Client: The target is a bacterial DUF3870 domain-containing protein: MKEIKTVYFISYAKLPNNTSAGALLDYIGLGLYIDYQSGMIEDVAITLLTDEAKLYLKDLMVGFNLHERPLDELVQRIEFHYHGMSQKAIIVVLKAVYERYCHWKKENPTI

The starting design is a 90-residue minibinder: HLSGEEQAERERKVAELKRELEEIMRERAAKARALGLSPEKVAGVEKEMRQNYNVYVGMAEEMDDVDRVIAQAVRLAKQDADSIIARYAQ

How does it sit?

Consultant: Mainly on its second and third helices. On helix 2, Gln51 hydrogen-bonds to target Asp43, while Val55, Tyr56 and Met59 cover target strands around Ile10, Tyr12 and Thr47. On helix 3, Leu76 meets target Leu48, and Asp80 and Arg87 form salt bridges with target Lys54 and Asp51, respectively. All structures and binding effects here, however plausible, are computed rather than measured.

Client: The first trial is M63A+S83A. Claim: it binds better than the start. Agree or disagree?

Consultant: Agree, it is predicted to bind better, and becomes the parent for further substitutions. In the loop, Ala63 keeps methionine's contact with target Tyr12 but loses target Tyr27. Ala83, like serine, rests against target Asp51. Elsewhere, binder Asn54 gains a hydrogen bond to target Tyr33, and Met59 loses its backbone hydrogen bond to target Tyr12, so helix 2 may be resettling.

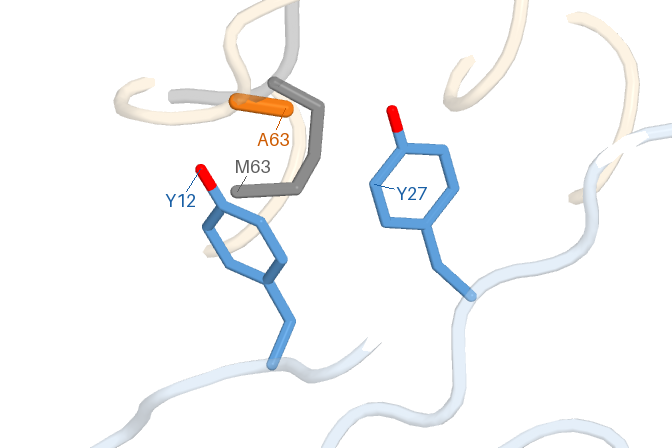
M63A beside target Tyr12 and Tyr27, with the old side chain gray, the new one orange and target residues blue. Here and below, any dashes link polar atoms that lie close in one sampled model; the text goes by what most predictions agree on, which may be fewer bonds.

Client: Does I84A+R87Y strengthen binding?

Consultant: No, predicted binding gets far weaker. In the parent, Ile84 only grazes target Asp51, while Arg87 pairs with it and leans on target Leu55. The variant cannot be placed reliably, but tyrosine lacks the charge for that salt bridge, a plausible cost.

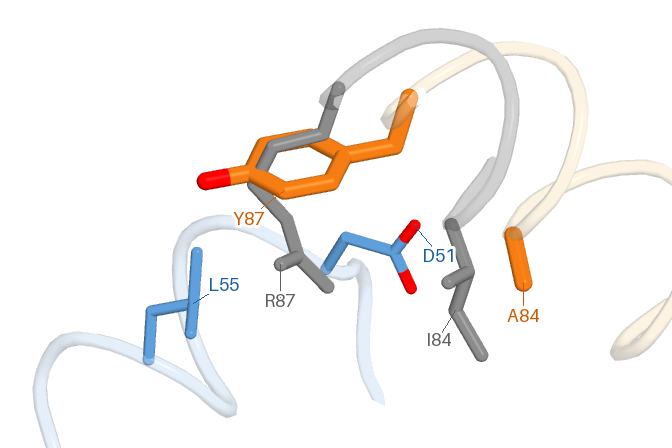
I84A+R87Y with target Asp51 and Leu55.

Client: Should L76Q+I84K go into affinity maturation?

Consultant: No; it is expected to undermine binding badly, and no dependable pose emerges. Polar glutamine may spoil Leu76's hydrophobic contact with target Leu48, though the lysine replacing Ile84, near target Asp51, could also contribute.

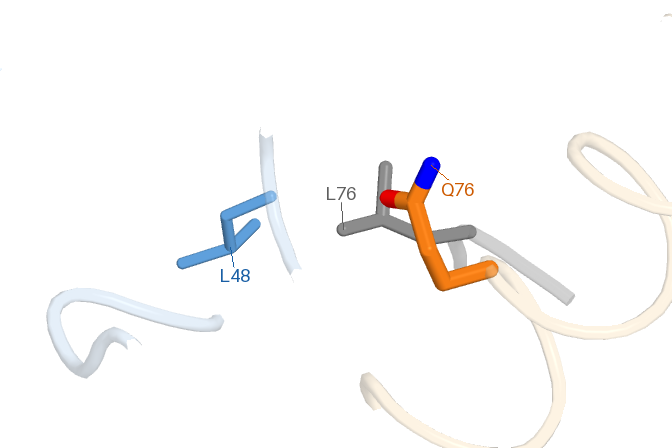
L76Q with target Leu48.

Client: Claim: R68I+R87Y beats the parent. Agree?

Consultant: Disagree; modelled binding is far worse, with the placement uncertain. Arg68 only brushes target Leu24, Leu25 and Tyr27, so I suspect the loss of Arg87's salt bridge again, though neither substitution is tested alone.

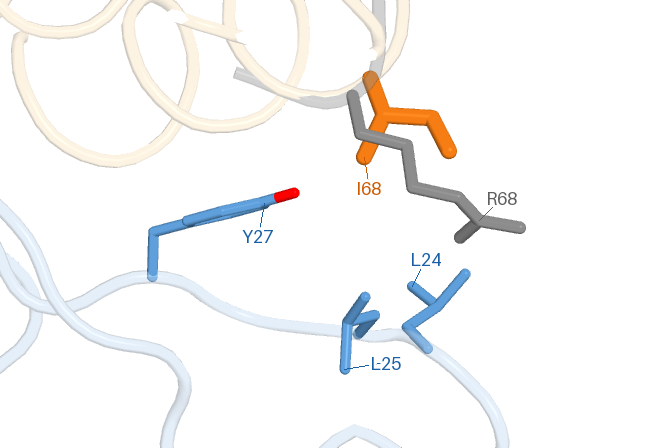
R68I laid onto the parent's pose, with target Leu24, Leu25 and Tyr27.

Client: Does N52D+I70V strengthen binding?

Consultant: Yes, predicted binding strengthens, and this becomes the parent. Asp52, like asparagine, lightly touches target Ile46 and Lys54, and its negative charge may suit that lysine. Neither Ile70 nor Val70 makes lasting target contact, while binder Arg68 now settles against target Tyr27. Either substitution could be responsible.

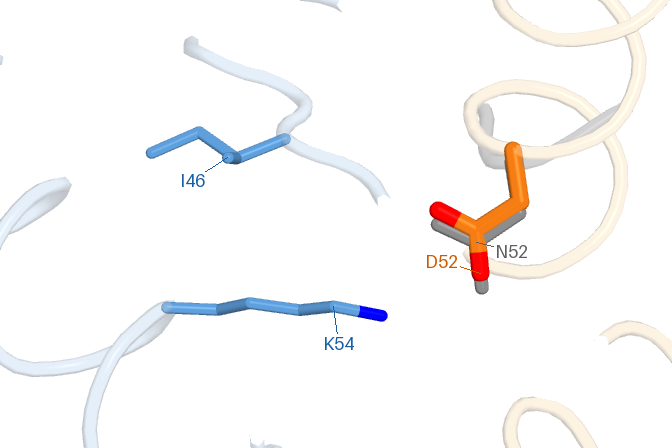
N52D with target Ile46 and Lys54.

Client: Should V55I+Y56T go forward?

Consultant: No; it is predicted to undermine binding severely. Val55 nestles among target Ile10, Gly29, Ala45 and Thr47, and Tyr56 also lies against that threonine. Without a trustworthy pose, I can only infer that isoleucine crowds the site or the shorter Thr56 loses reach.

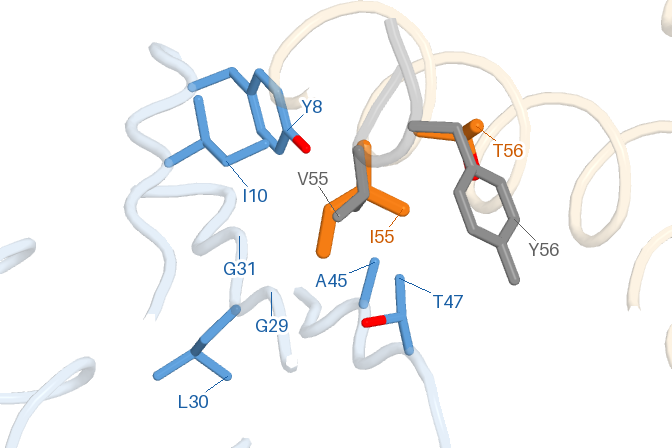
V55I+Y56T with target Ile10, Gly29, Ala45 and Thr47.

Client: Claim: N54S+R87Q is the better binder. Agree?

Consultant: Disagree; computed binding is far worse, with no clear placement. Asn54 touches target Tyr8 and hydrogen-bonds to target Tyr33, which serine may be too short to reach. Neutral glutamine also cannot reproduce Arg87's salt bridge to target Asp51.

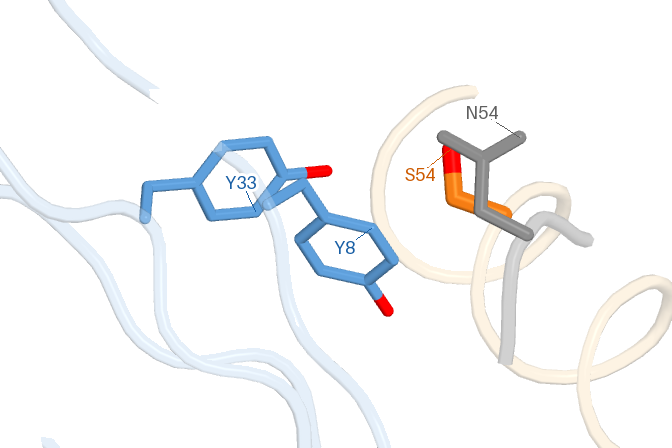
N54S with target Tyr8 and Tyr33.

Client: Does D52W+V55M strengthen binding?

Consultant: No, modelled binding gets much weaker. Trp52 gives up aspartate's charge and finds no stable contact. Met55 keeps target Ile10, Ala45 and Thr47 but trades target Gly29 for Ile46, so a long side chain may fit less snugly than compact valine.

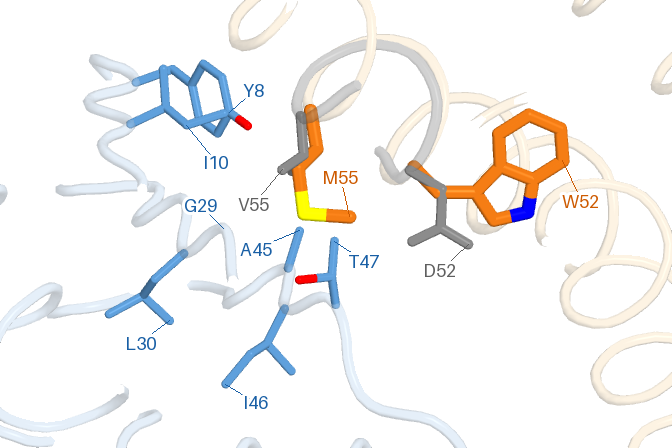
D52W+V55M with target Ile10, Gly29, Ala45, Ile46 and Thr47.

Client: Should Y56I+R68Y join the maturation round?

Consultant: No; expected binding falls sharply, and the pose is unresolved. In the parent, Tyr56 rests on target Thr47 and Arg68 on target Tyr27. Branched isoleucine may replace the flat ring poorly, or Tyr68 may fit awkwardly.

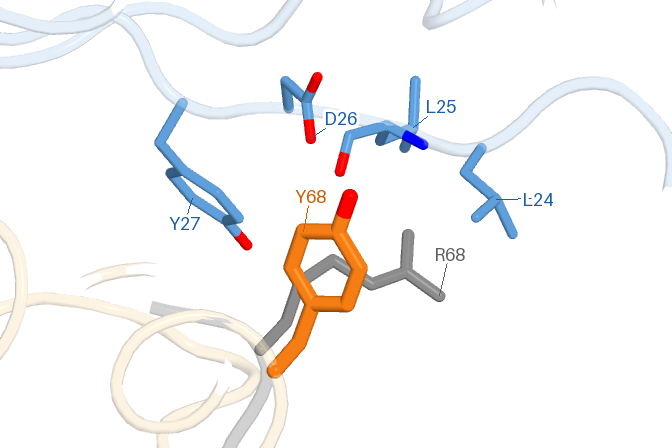
R68Y laid onto the parent's pose, with target Leu24, Leu25, Asp26 and Tyr27.

Client: Claim: K47H+D64W improves on the parent. Agree?

Consultant: Disagree; it is predicted to bind far worse. Binder Lys47 forms a salt bridge with target Asp43, while Asp64, in the loop, pairs with target Lys14 and hydrogen-bonds to target Tyr27. The new contacts are uncertain, but mostly neutral histidine and bulky tryptophan probably forfeit both charge pairs.

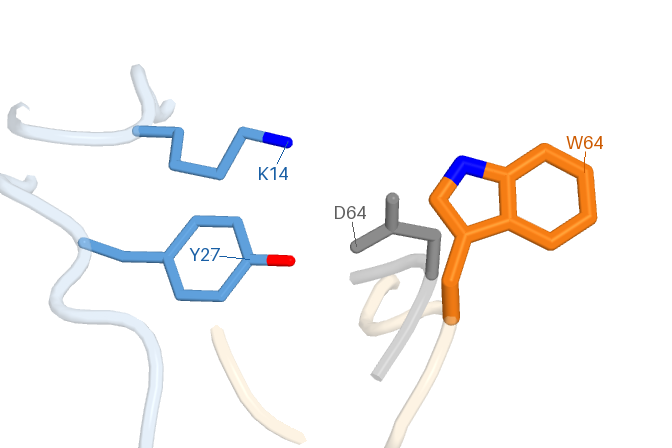
D64W with target Lys14 and Tyr27.

Client: Does V55H+M59F strengthen binding?

Consultant: No, computed binding is far weaker, with no convincing pose. Val55 and Met59 both lie over target Gly29, and Met59 also meets target Tyr12. Glycine lets a helix approach closely, so rigid rings may hold it away.

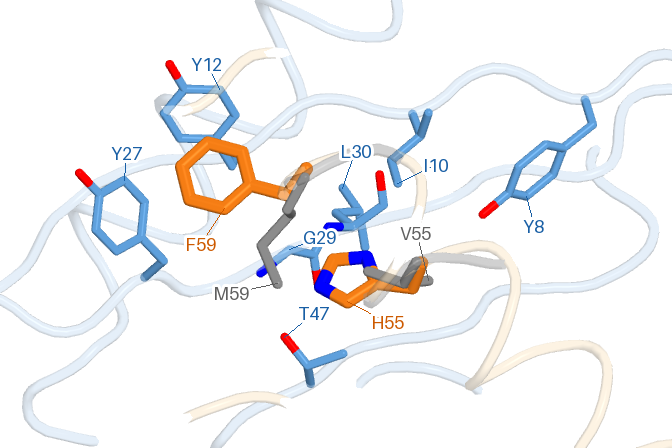
V55H+M59F laid onto the parent's pose, with target Ile10, Tyr12, Gly29 and Thr47.

Client: Should K47L+N54Q be kept?

Consultant: No; it is predicted to damage binding heavily, leaving the placement unclear. Leucine cannot form Lys47's salt bridge with target Asp43, and glutamine's extra carbon may misplace the amide that Asn54 offers target Tyr33.

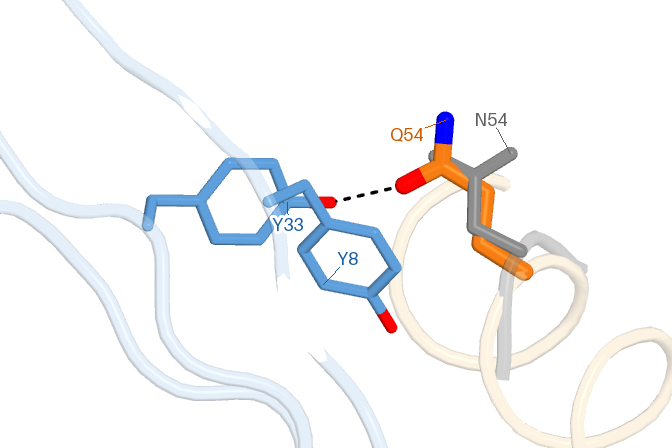
N54Q with target Tyr8 and Tyr33.

Client: Claim: R68A+V74K binds better than the parent. Agree?

Consultant: Agree, predicted binding improves, making this the new parent. Ala68 only skims target Tyr27, where arginine rests against it, and position 74 has no persistent target contact before or after. The contacts don't explain this gain.

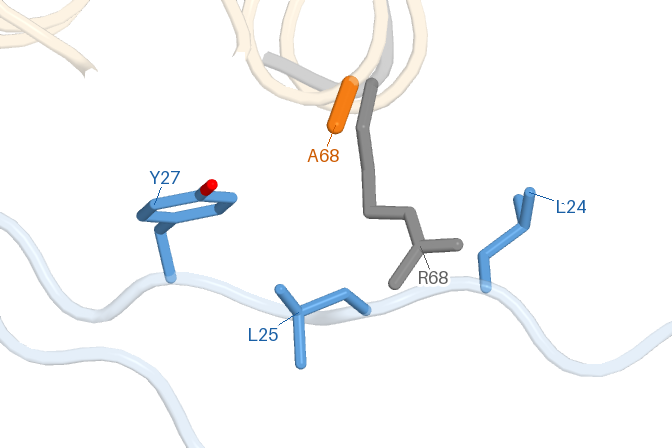
R68A with target Leu24, Leu25 and Tyr27.

Client: Does E62D+I84T strengthen binding?

Consultant: No, modelled binding gets weaker. Asp62, on helix 2, keeps glutamate's salt bridge with target Arg100 and adds a backbone hydrogen bond to target Tyr12. Thr84, like isoleucine, just grazes target Asp51. These contacts leave the decline unexplained.

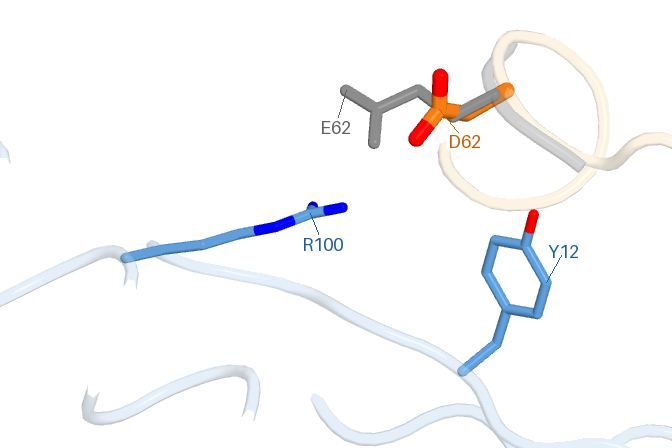
E62D with target Tyr12 and Arg100.

Client: Should D52E+V55Q go into maturation?

Consultant: No; expected binding drops steeply, without a reliable pose. Glutamate preserves Asp52's charge near target Lys54, so the likelier cause is a longer, polar glutamine in Val55's largely hydrophobic seat.

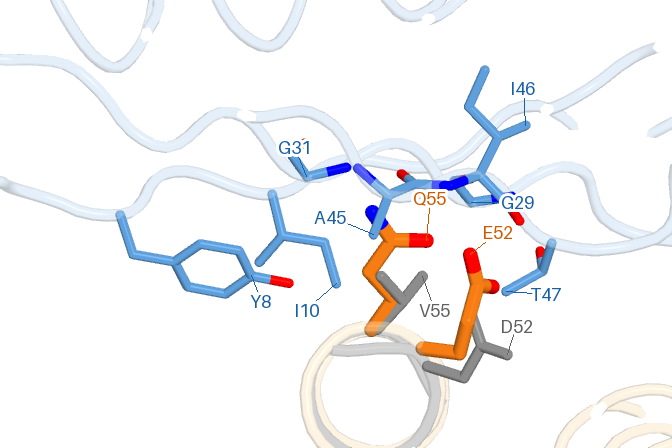
D52E+V55Q laid onto the parent's pose, with target Ile10, Gly29, Ala45, Ile46 and Thr47.

Client: Claim: N54V+E62Q outbinds the parent. Agree?

Consultant: Disagree; predicted binding is far worse. Val54 still touches target Tyr8 but loses the hydrogen bond to target Tyr33, and Gln62 loses the salt bridge with target Arg100. Binder Lys47 also parts from target Asp43, and binder Gln51 from target Tyr33, suggesting that this stretch of helix 2 loosens.

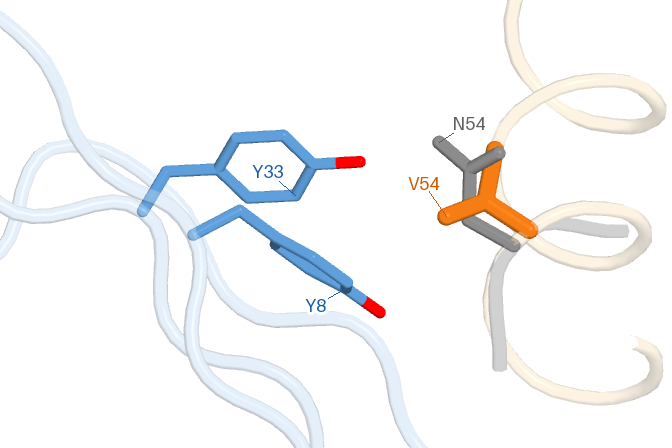
N54V with target Tyr8 and Tyr33.

Client: Does E62Q+A83Q strengthen binding?

Consultant: No, computed binding stays about the same, and the parent is retained. Gln62 exchanges the salt bridge for a hydrogen bond to target Ile10's backbone and contact with target Tyr12. Gln83, like alanine, meets target Asp51. This points to N54V as the main liability in the previous trial, unless A83Q compensates here.

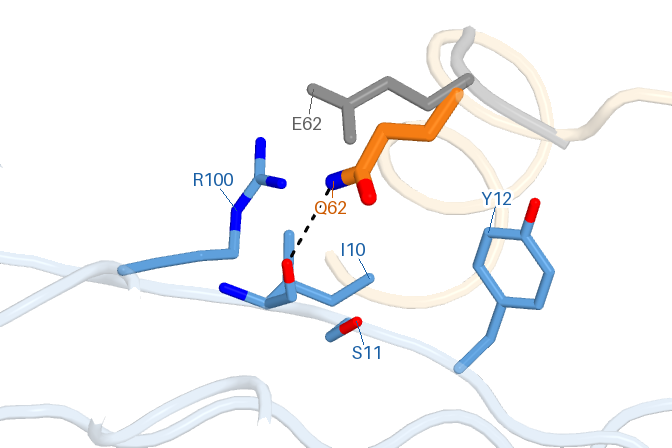
E62Q with target Ile10, Ser11, Tyr12 and Arg100.

Client: Which design is best overall?

Consultant: The one carrying N52D+M63A+R68A+I70V+V74K+S83A, predicted to bind far better than the start, with a confidently modelled interface: HLSGEEQAERERKVAELKRELEEIMRERAAKARALGLSPEKVAGVEKEMRQDYNVYVGMAEEADDVDAVVAQAKRLAKQDADAIIARYAQ

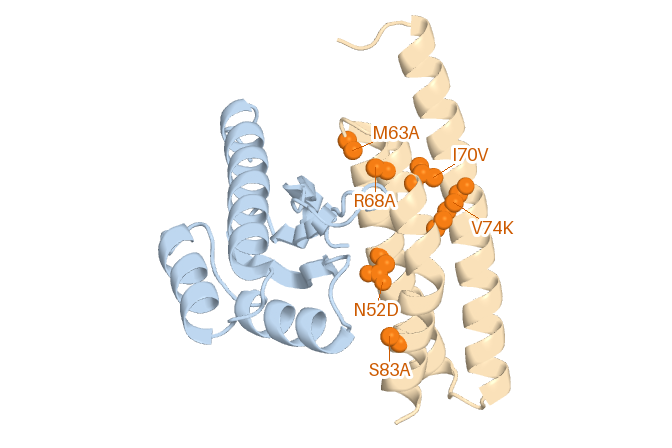
The final complex, with the target pale blue, the binder pale orange and side chains that differ from the start as orange spheres.

Client: What does this target want from a binder?

Consultant: The predictions favor a closely fitted hydrophobic center. On helix 2, that means compact Val55 over target Ile10, Gly29, Ala45 and Thr47, flanked by aromatic Tyr56 and flexible Met59. On helix 3, Val69 meets target Tyr27 and Leu76 meets target Leu48. Amides supply hydrogen bonds: Gln51 to target Asp43, Asn54 to target Tyr33, and Gln72 to target Tyr27's backbone.

Around these, they favor complementary charges, with binder Lys47, Asp64, Arg75, Asp80 and Arg87 facing target Asp43, Lys14, Asp26, Lys54 and Asp51, respectively. Binder Glu62's pairing with target Arg100 looks more negotiable, and alanine is accommodated at binder positions 63, 68 and 83.

Because substitutions come in pairs, single-position lessons remain inferences. Still, the predictions argue against larger or polar side chains at binder position 55, replacing Asn54 or Tyr56, and removing the charges of Lys47, Asp64 or Arg87.